Target, a DUF3297 family protein from an unclassified Lysobacter: MTDAMPDRLSNDPRSKFYDEALLDRGIGVRFNGEDRTNIEEYCVSEGWVRVQVGRALDRRGQPMTMKIKGVVEPYLRAPEAE

Starting nanobody: QVQLVETGGGLVQPGGSLRLSCTASGFTKSFLFATWYRQAPGKQRELVAVILLLGDGTNYTDSVRGRFTISRDNTKNMVYLQMNSLKPEDTAVYYCNVDNSDSWGQGTQVTVSS

In silico complex, binder last:
Amino acid sequence: MTDAMPDRLSNDPRSKFYDEALLDRGIGVRFNGEDRTNIEEYCVSEGWVRVQVGRALDRRGQPMTMKIKGVVEPYLRAPEAE
Amino acid sequence: QVQLVETGGGLVQPGGSLRLSCTASGFTKSFLFATWYRQAPGKQRELVAVILLLGDGTNYTDSVRGRFTISRDNTKNMVYLQMNSLKPEDTAVYYCNVDNSDSWGQGTQVTVSS
């Protein structure tokens, strides 16, 4: 269930979809039924994830990314016991 | 554990062409993208090209754009790198990878020399 997760979330601090507090809580993204750990941004309603590809940087010094269409299911990870 | 095997390297003259192949085996899940990297002696491994394994999409580092073409054959789990108009600075060991994995093959040597 994704009721607590926003439709779109980015880990890029320059994005308007960046939410540091939510990212610090620990999130997971299931894409096409598989958990993925290399997701930079997702959008559930549009059905895509953005992944960083290698360590390549574009002309502005930004990492190279690519968008991939599919079924996106973000979730909050269980908190660690204290 | 994914196993990656690169083939197709060799010695060519400047302006020549080579086609590299990458075979992936031992995987148990779908991969999102495949990449080619290269590493020249004394240098860090650098990205050359990427292709989406789901949907359509490719990208290239600027130094190879227009000369190299990445492609795939879904029926054989093969990824290719067609290298045209080769230059001495393309000399390197070429590696393929999937989904930014930590698994690496032995690579294939490409040497461009007159």
């Amino acid at each position: 269930m994704t009721d607590a997760m926003p439709d779109r979330l980015s880990n890029d601090p320059r994005s308007k979809f960046y939410d540091e507090a939510l990212l610090d809580r620990g999130i997971g993204v299931r894409f096409n039924g598989e958990d993925r750990t290399n997701i930079e941004e997702y959008c559930v309603s549009e059905g895509w994830v953005r992944v960083q590809v290698g360590r390549a940087l574009d002309r502005r010094g930004q990492p190279m990314t690519m968008k991939i269409k599919g079924v996106v299911e973000p979730y909050l990870r269980a908190p660690e016991a204290e | 554990q994914v196993q990656l095997v690169e083939t197709g390297g060799g010695l060519v003259q400047p302006g020549g062409s080579l086609r590299l192949s990458c075979t992936a085996s031992g995987f148990t899940k779908s991969f999102l993208f495949a990449t080619w990297y290269r590493q020249a002696p004394g240098k860090q491994r650098e990205l050359v090209a990427v292709i989406l394994l789901l949907g359509d999409g490719t990208n290239y580092t600027d130094s190879v754009r227009g000369r190299f073409t990445i492609s795939r054959d879904n029926t054989k789990n093969m990824v290719y790198l067609q290298m045209n108009s080769l230059k001495p600075e393309d000399t390197a060991v070429y590696y393929c990878n999937v989904d930014n994995s930590d698994s690496w093959g032995q690579g294939t040597q490409v040497t461009v020399s007159s």

The site combined a hydrophobic surface (target Phe31, Val51, Val53, Met64, Met66 and Ile68) with more polar loops, one spanning Glu34 to Arg36 and another carrying Gly54 and Arg55. All three nanobody CDRs and part of the framework met the target. Residues are numbered sequentially along each chain, not by an antibody scheme. Every structure, and every gain, loss or lack of change, was estimated computationally rather than measured.

The first candidate combined L32E and D99V. In the starting nanobody, CDR1 Leu32 lay against target Phe31, Arg36 and Ile68, and CDR3 Asp99 formed a salt bridge with Arg36. Predicted affinity decreased. The pose shifted, and Glu32 took over the salt bridge while Val99 found no lasting partner. The relocated charge pair probably did not repay the lost hydrophobic packing.

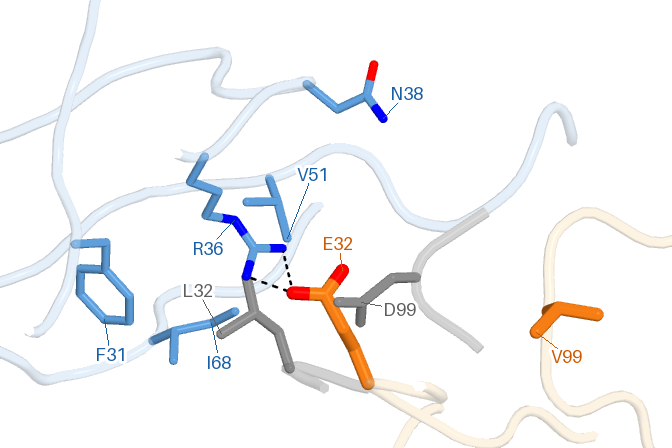
L32E and D99V near target Phe31, Arg36 and Ile68, with old side chains gray, new ones orange and target residues blue. In every panel, a dashed line is a polar contact in that particular model; the text goes by what most predictions agree on, which may be fewer bonds.

L54F and D99W replaced CDR2 Leu54, which grazed target Phe31, Asn32 and Ile68, and Asp99, the partner of target Arg36. This candidate ranked lower than the start. No reliable pose emerged, so contacts could not explain the result.

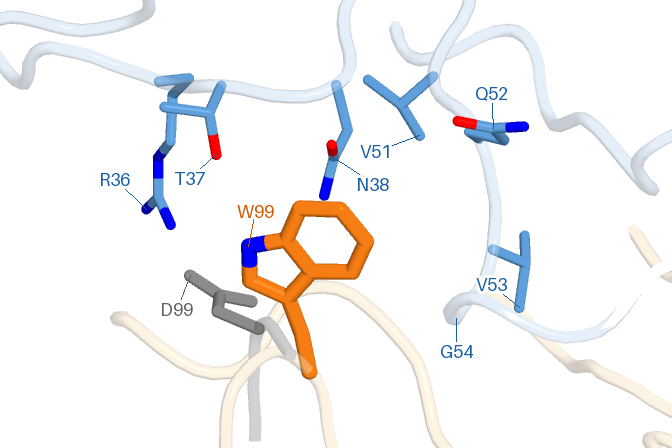
D99W beside target Arg36, Asn38 and Val51 to Gly54.

N59L and N100D changed CDR2 Asn59, which rested on target Met64, and CDR3 Asn100, which hydrogen-bonded to the backbone of target Gln52 and Gly54. Predicted affinity increased, and this candidate became the baseline. Leu59 reached both target Met64 and Met66. Asp100 kept the Gly54 bond and lay against target Arg55, to which both it and binder Ser101 made backbone hydrogen bonds. Leucine plausibly suited the methionines, and an acid the nearby arginine, although their shares were not separated.

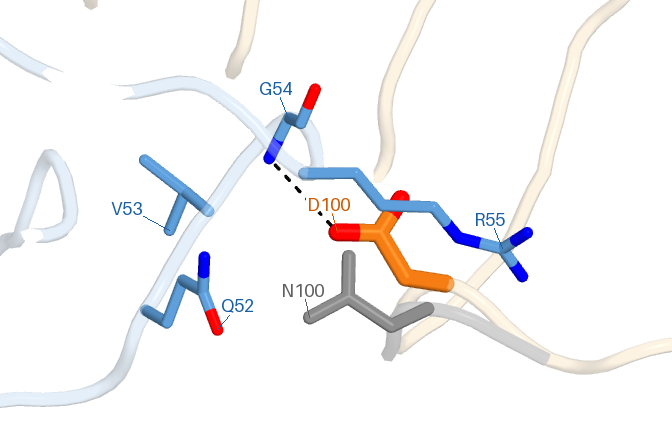
N100D against the target segment from Gln52 to Arg55.

D100N and S101N restored asparagine at binder position 100 and enlarged its neighbor, altering two residues that engaged target Arg55. The candidate ranked below the baseline. Asn100 returned to the backbone of target Gln52 and Gly54, and Asn101 made no stable contact. Releasing Arg55 was the likely cost.

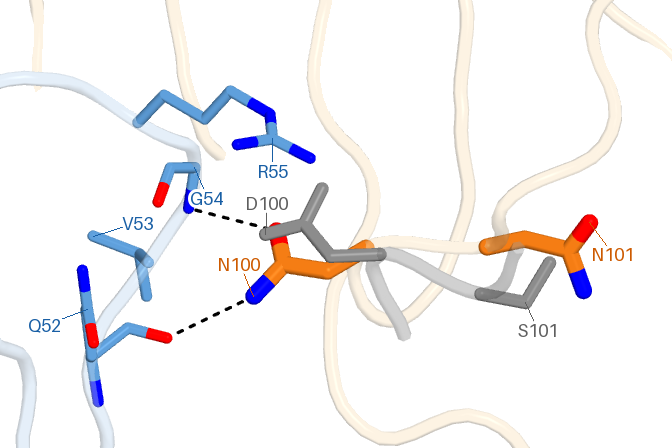
D100N and S101N with target Gln52, Gly54 and Arg55.

L32W and F33W enlarged two CDR1 residues: Leu32, on target Phe31, Arg36 and Ile68, and Phe33, on target Val51 and Val53. A decrease in predicted affinity followed. Both tryptophans kept those partners and Trp32 added Val51, while binder Lys29 left target Glu34. The rings may have been too bulky to fit comfortably, though the contacts showed no clear cause.

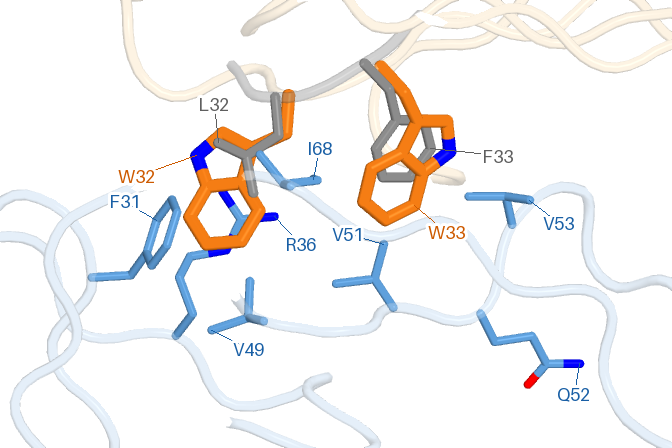
L32W and F33W among target Phe31, Arg36, Val51, Val53 and Ile68.

L32Q and D99E made the binder's contact with target Phe31, Arg36 and Ile68 polar and lengthened the acid paired with Arg36. This candidate ranked far lower. Both new residues retained the old partners, but binder Lys29, Leu47 and Leu54 lost their packing on target Glu34, Gly54 and Ile68, respectively. An amide against hydrophobic groups gives up bonds to water with little in return, which may explain part of the drop.

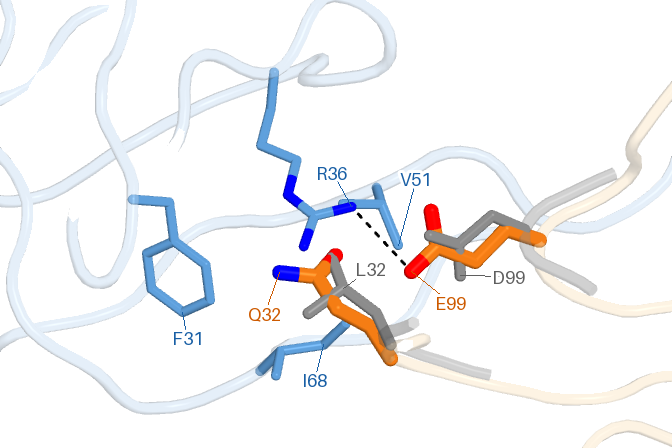
L32Q and D99E near target Phe31, Arg36 and Ile68.

F33W was next paired with S101E. Binder Phe33 had covered target Val51 and Val53, and Ser101 had bonded through its backbone to target Arg55. Predicted affinity was essentially unchanged, and the baseline was kept. Trp33 additionally touched target Asn38, while Glu101 preserved the backbone bond without forming a salt bridge. The apparent tolerance of Trp33 suggested that Trp32, alone or crowded by its neighbor, had been the difficulty in the double tryptophan candidate.

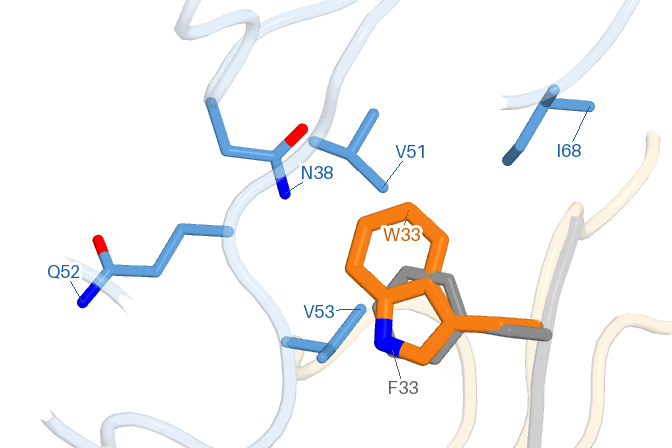
F33W beside target Asn38, Val51 and Val53.

K29Q and L54V replaced CDR1 Lys29, which touched target Glu34 but sat near the like charge of Arg36, and CDR2 Leu54, which lay on target Ile68. The candidate ranked higher and became the baseline, retaining N59L and N100D. Gln29 hydrogen-bonded to the backbone of target Asp35 and rested against Arg36, and Val54 still reached Ile68. Trading repulsion for a hydrogen bond was a plausible reason, though the valine may also have helped.

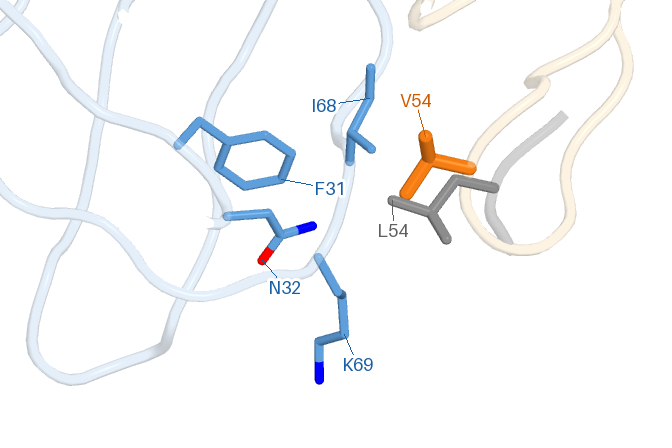
L54V near target Phe31, Asn32, Ile68 and Lys69.

S30H and V54T altered binder Ser30, which made backbone hydrogen bonds to target Glu34 and Arg36 and a side-chain bond to Glu34, and Val54, on target Ile68. Predicted affinity fell. His30 lost the backbone bond to Glu34, and Thr54 only brushed Ile68. A bulkier residue at the loop and a hydroxyl beside isoleucine could each have loosened the fit.

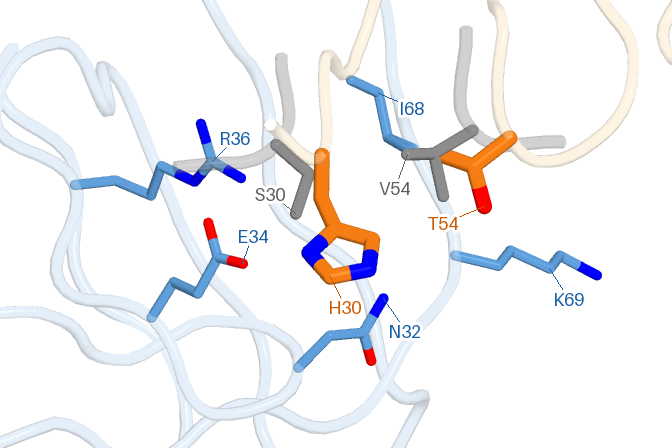
S30H and V54T with target Glu34, Arg36 and Ile68.

S30T and S101T added a methyl group to two binder serines, the first bonded to target Glu34 and Arg36, the second to Arg55. The candidate ranked level with the baseline and was not adopted. Both threonines reproduced the serines' hydrogen bonds, suggesting room for the small addition.

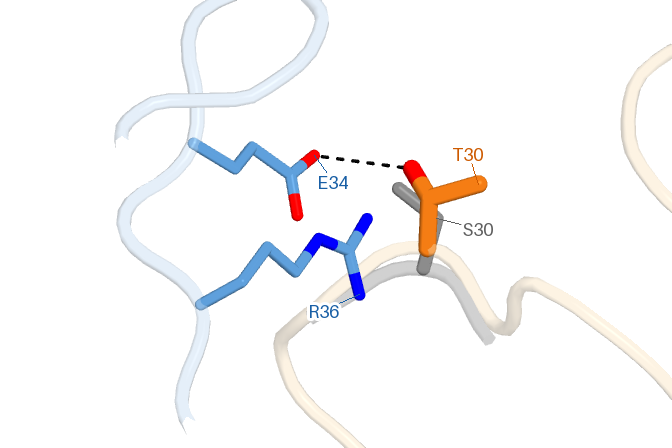
S30T beside target Glu34 and Arg36.

L32I and D100M exchanged binder Leu32, on target Phe31, Arg36 and Ile68, and Asp100, bonded to target Gly54 and Arg55. The pair ranked lower. Ile32 no longer reached Phe31, and Met100 lay along target Gln52 to Arg55 without the hydrogen bonds. Framework Tyr37 and Leu47 also left target Gly54. Broader nonpolar contact apparently failed to offset these losses.

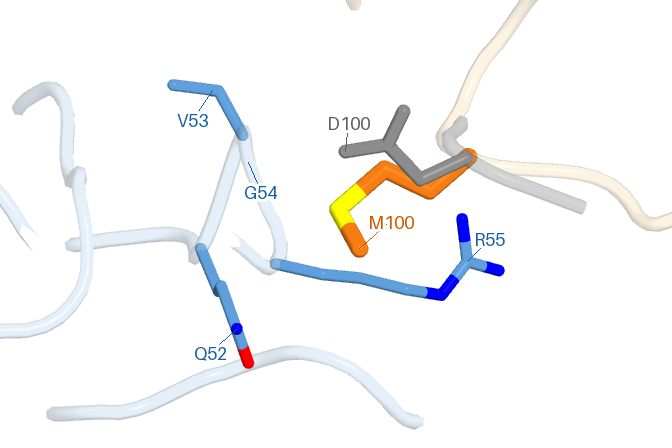
D100M along target Gln52, Val53, Gly54 and Arg55.

S30L and L32G removed the binder hydroxyl bonded to target Glu34 and the side chain covering target Phe31, Arg36 and Ile68. Predicted affinity decreased sharply. Leu30 leaned on Arg36 but made none of the serine's hydrogen bonds, Gly32 had no persistent contact, and binder Val54 left Ile68. CDR1 had probably lost polar and hydrophobic anchoring together.

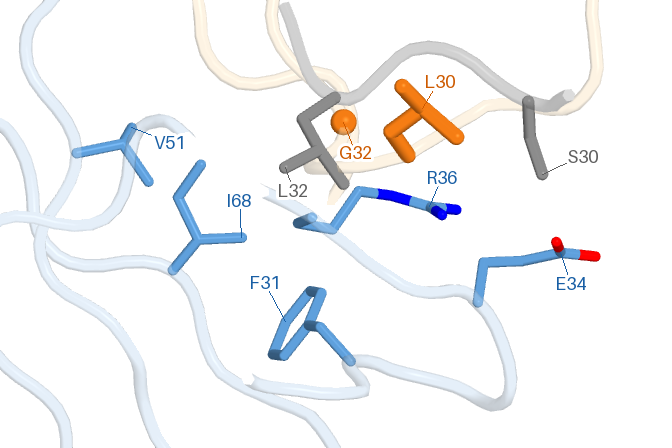
L32G and S30L near target Phe31, Glu34, Arg36 and Ile68.

Q29K and V50F changed binder Gln29, which engaged target Asp35 and Arg36, and CDR2 Val50, which sat on target Val53 and Met66. The result ranked far below the baseline. Lys29 held no steady contact. Phe50 kept the valine's partners, but binder Phe33 lost Val53, and Tyr37 and Leu47 lost target Gly54. The larger ring may have propped the surfaces apart, compounding the loss of the glutamine's bond.

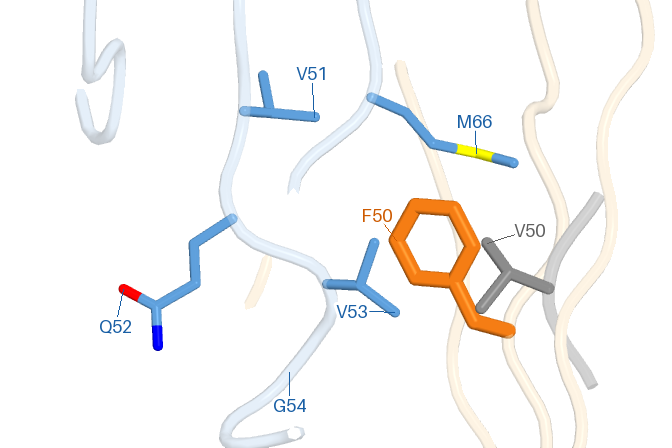
V50F among target Val53, Gly54 and Met66.

L59W and N97E replaced binder Leu59, on target Met64 and Met66, and CDR3 Asn97, which had no consistent partner. There was a large decrease in predicted affinity. Trp59 touched only Met64. Glu97 formed a salt bridge with target Arg55, but the bonds from binder Asp100 to target Gly54 and from binder Ser101 to Arg55 disappeared. The new charge pair may have disturbed that loop while tryptophan fitted the methionines less well.

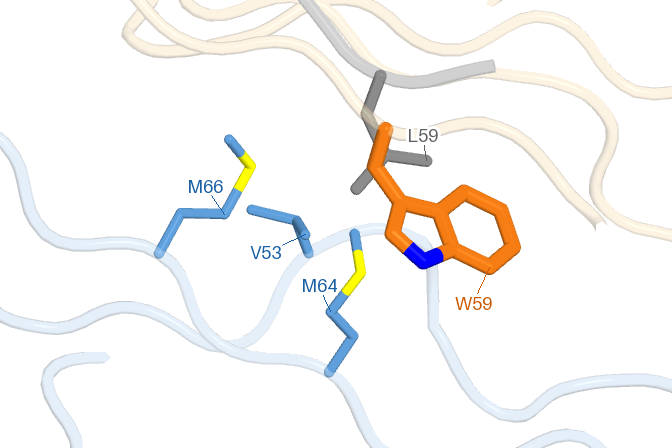
L59W beside target Val53, Met64 and Met66.

L32D and D100E put an acid where binder Leu32 met target Phe31, Arg36 and Ile68, and extended the acid at target Gly54 and Arg55. This candidate ranked much lower, and its pose was too uncertain to assign contacts. Charge against a hydrophobic patch was a possible cause on chemical grounds alone.

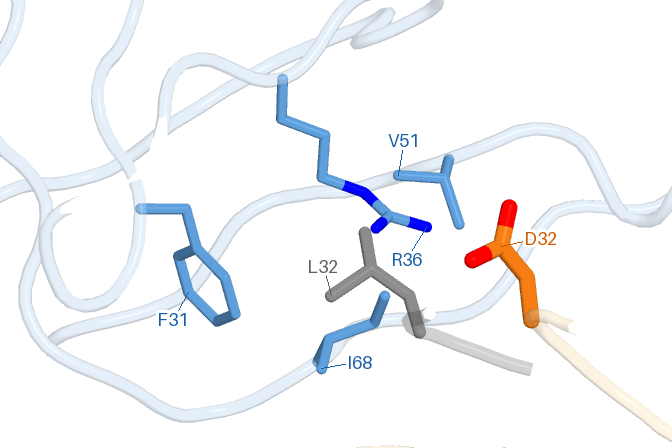
L32D near target Phe31, Arg36, Val51 and Ile68.

Q29A and V54D shortened binder Gln29, the partner of target Asp35 and Arg36, and put a charge in place of Val54, on target Ile68. Predicted affinity decreased. Ala29 merely skimmed target Glu34, and Asp54 scarcely met target Asn32 and Ile68. The missing hydrogen bond and the weaker nonpolar contact could both have contributed.

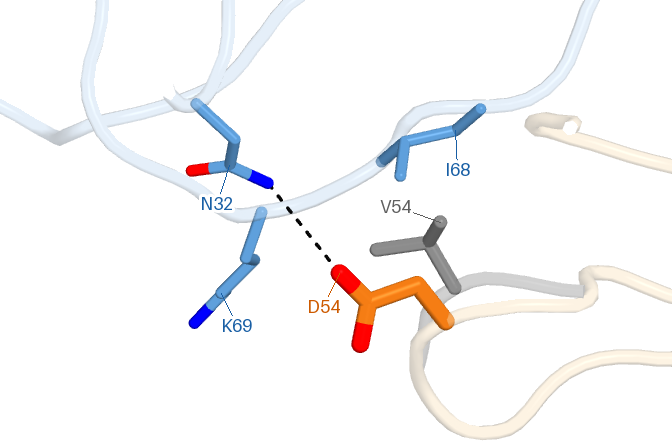
V54D beside target Asn32, Ile68 and Lys69.

S30G and V50G stripped the side chains from binder Ser30, bonded to target Glu34 and Arg36, and Val50, on target Val53 and Met66. The ranking dropped steeply. Gly30 kept only the backbone bond to Arg36, Gly50 hardly reached Met66, and binder Ser101 lost its bond to target Arg55. A packing gap, the lost Glu34 bonds and greater backbone flexibility were all plausible causes.

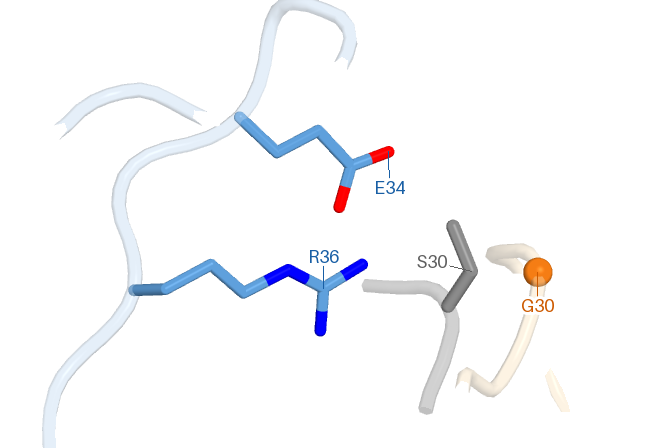
S30G next to target Glu34 and Arg36.

The best design carried K29Q, L54V, N59L and N100D. It ranked far higher than the starting nanobody, and its interface was predicted with confidence.

Final nanobody: QVQLVETGGGLVQPGGSLRLSCTASGFTQSFLFATWYRQAPGKQRELVAVILLVGDGTLYTDSVRGRFTISRDNTKNMVYLQMNSLKPEDTAVYYCNVDDSDSWGQGTQVTVSS

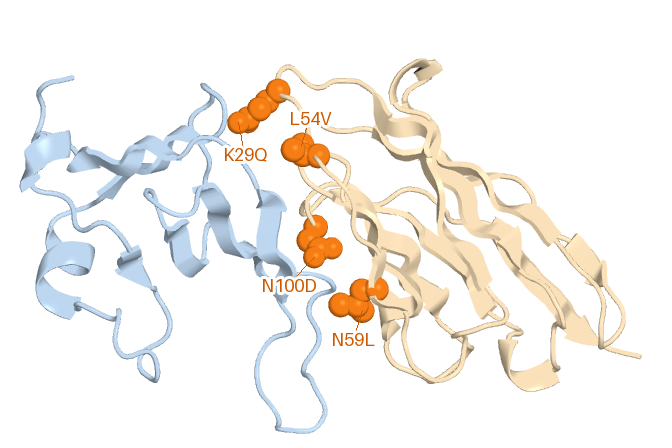
The final complex, with the target pale blue, the nanobody pale orange and the side chains that differ from the start as orange spheres.

Overall, the predictions favored a binder that covered the target's hydrophobic surface with moderately sized nonpolar side chains. Binder Leu32 lay on target Phe31 and Ile68, Val50 on Val53 and Met66, Leu52 on Met66 and Ile68, Val54 on Ile68, and Leu59 on both methionines. An aromatic residue at binder position 33 covered target Val51 and Val53. At the target loop from Glu34 to Arg36, the favored binder residues were a neutral amide at 29, a small hydroxyl side chain at 30 and aspartate at 99. At target Gly54 and Arg55, the favored arrangement was aspartate at 100 and a backbone bond from 101, accompanied in the final model by a salt bridge from binder Asp102 to Arg55.

Because swaps came in pairs, these preferences for single positions remained inferences. Every candidate that replaced binder Leu32 or Asp99 ranked lower. The predictions also disfavored candidates with a returned lysine or an alanine at 29, no hydroxyl at 30, phenylalanine or glycine at 50, a polar residue at 54, or tryptophan at 59. Added bulk or a new salt bridge brought no predicted gain when existing packing and loop hydrogen bonds were lost alongside it.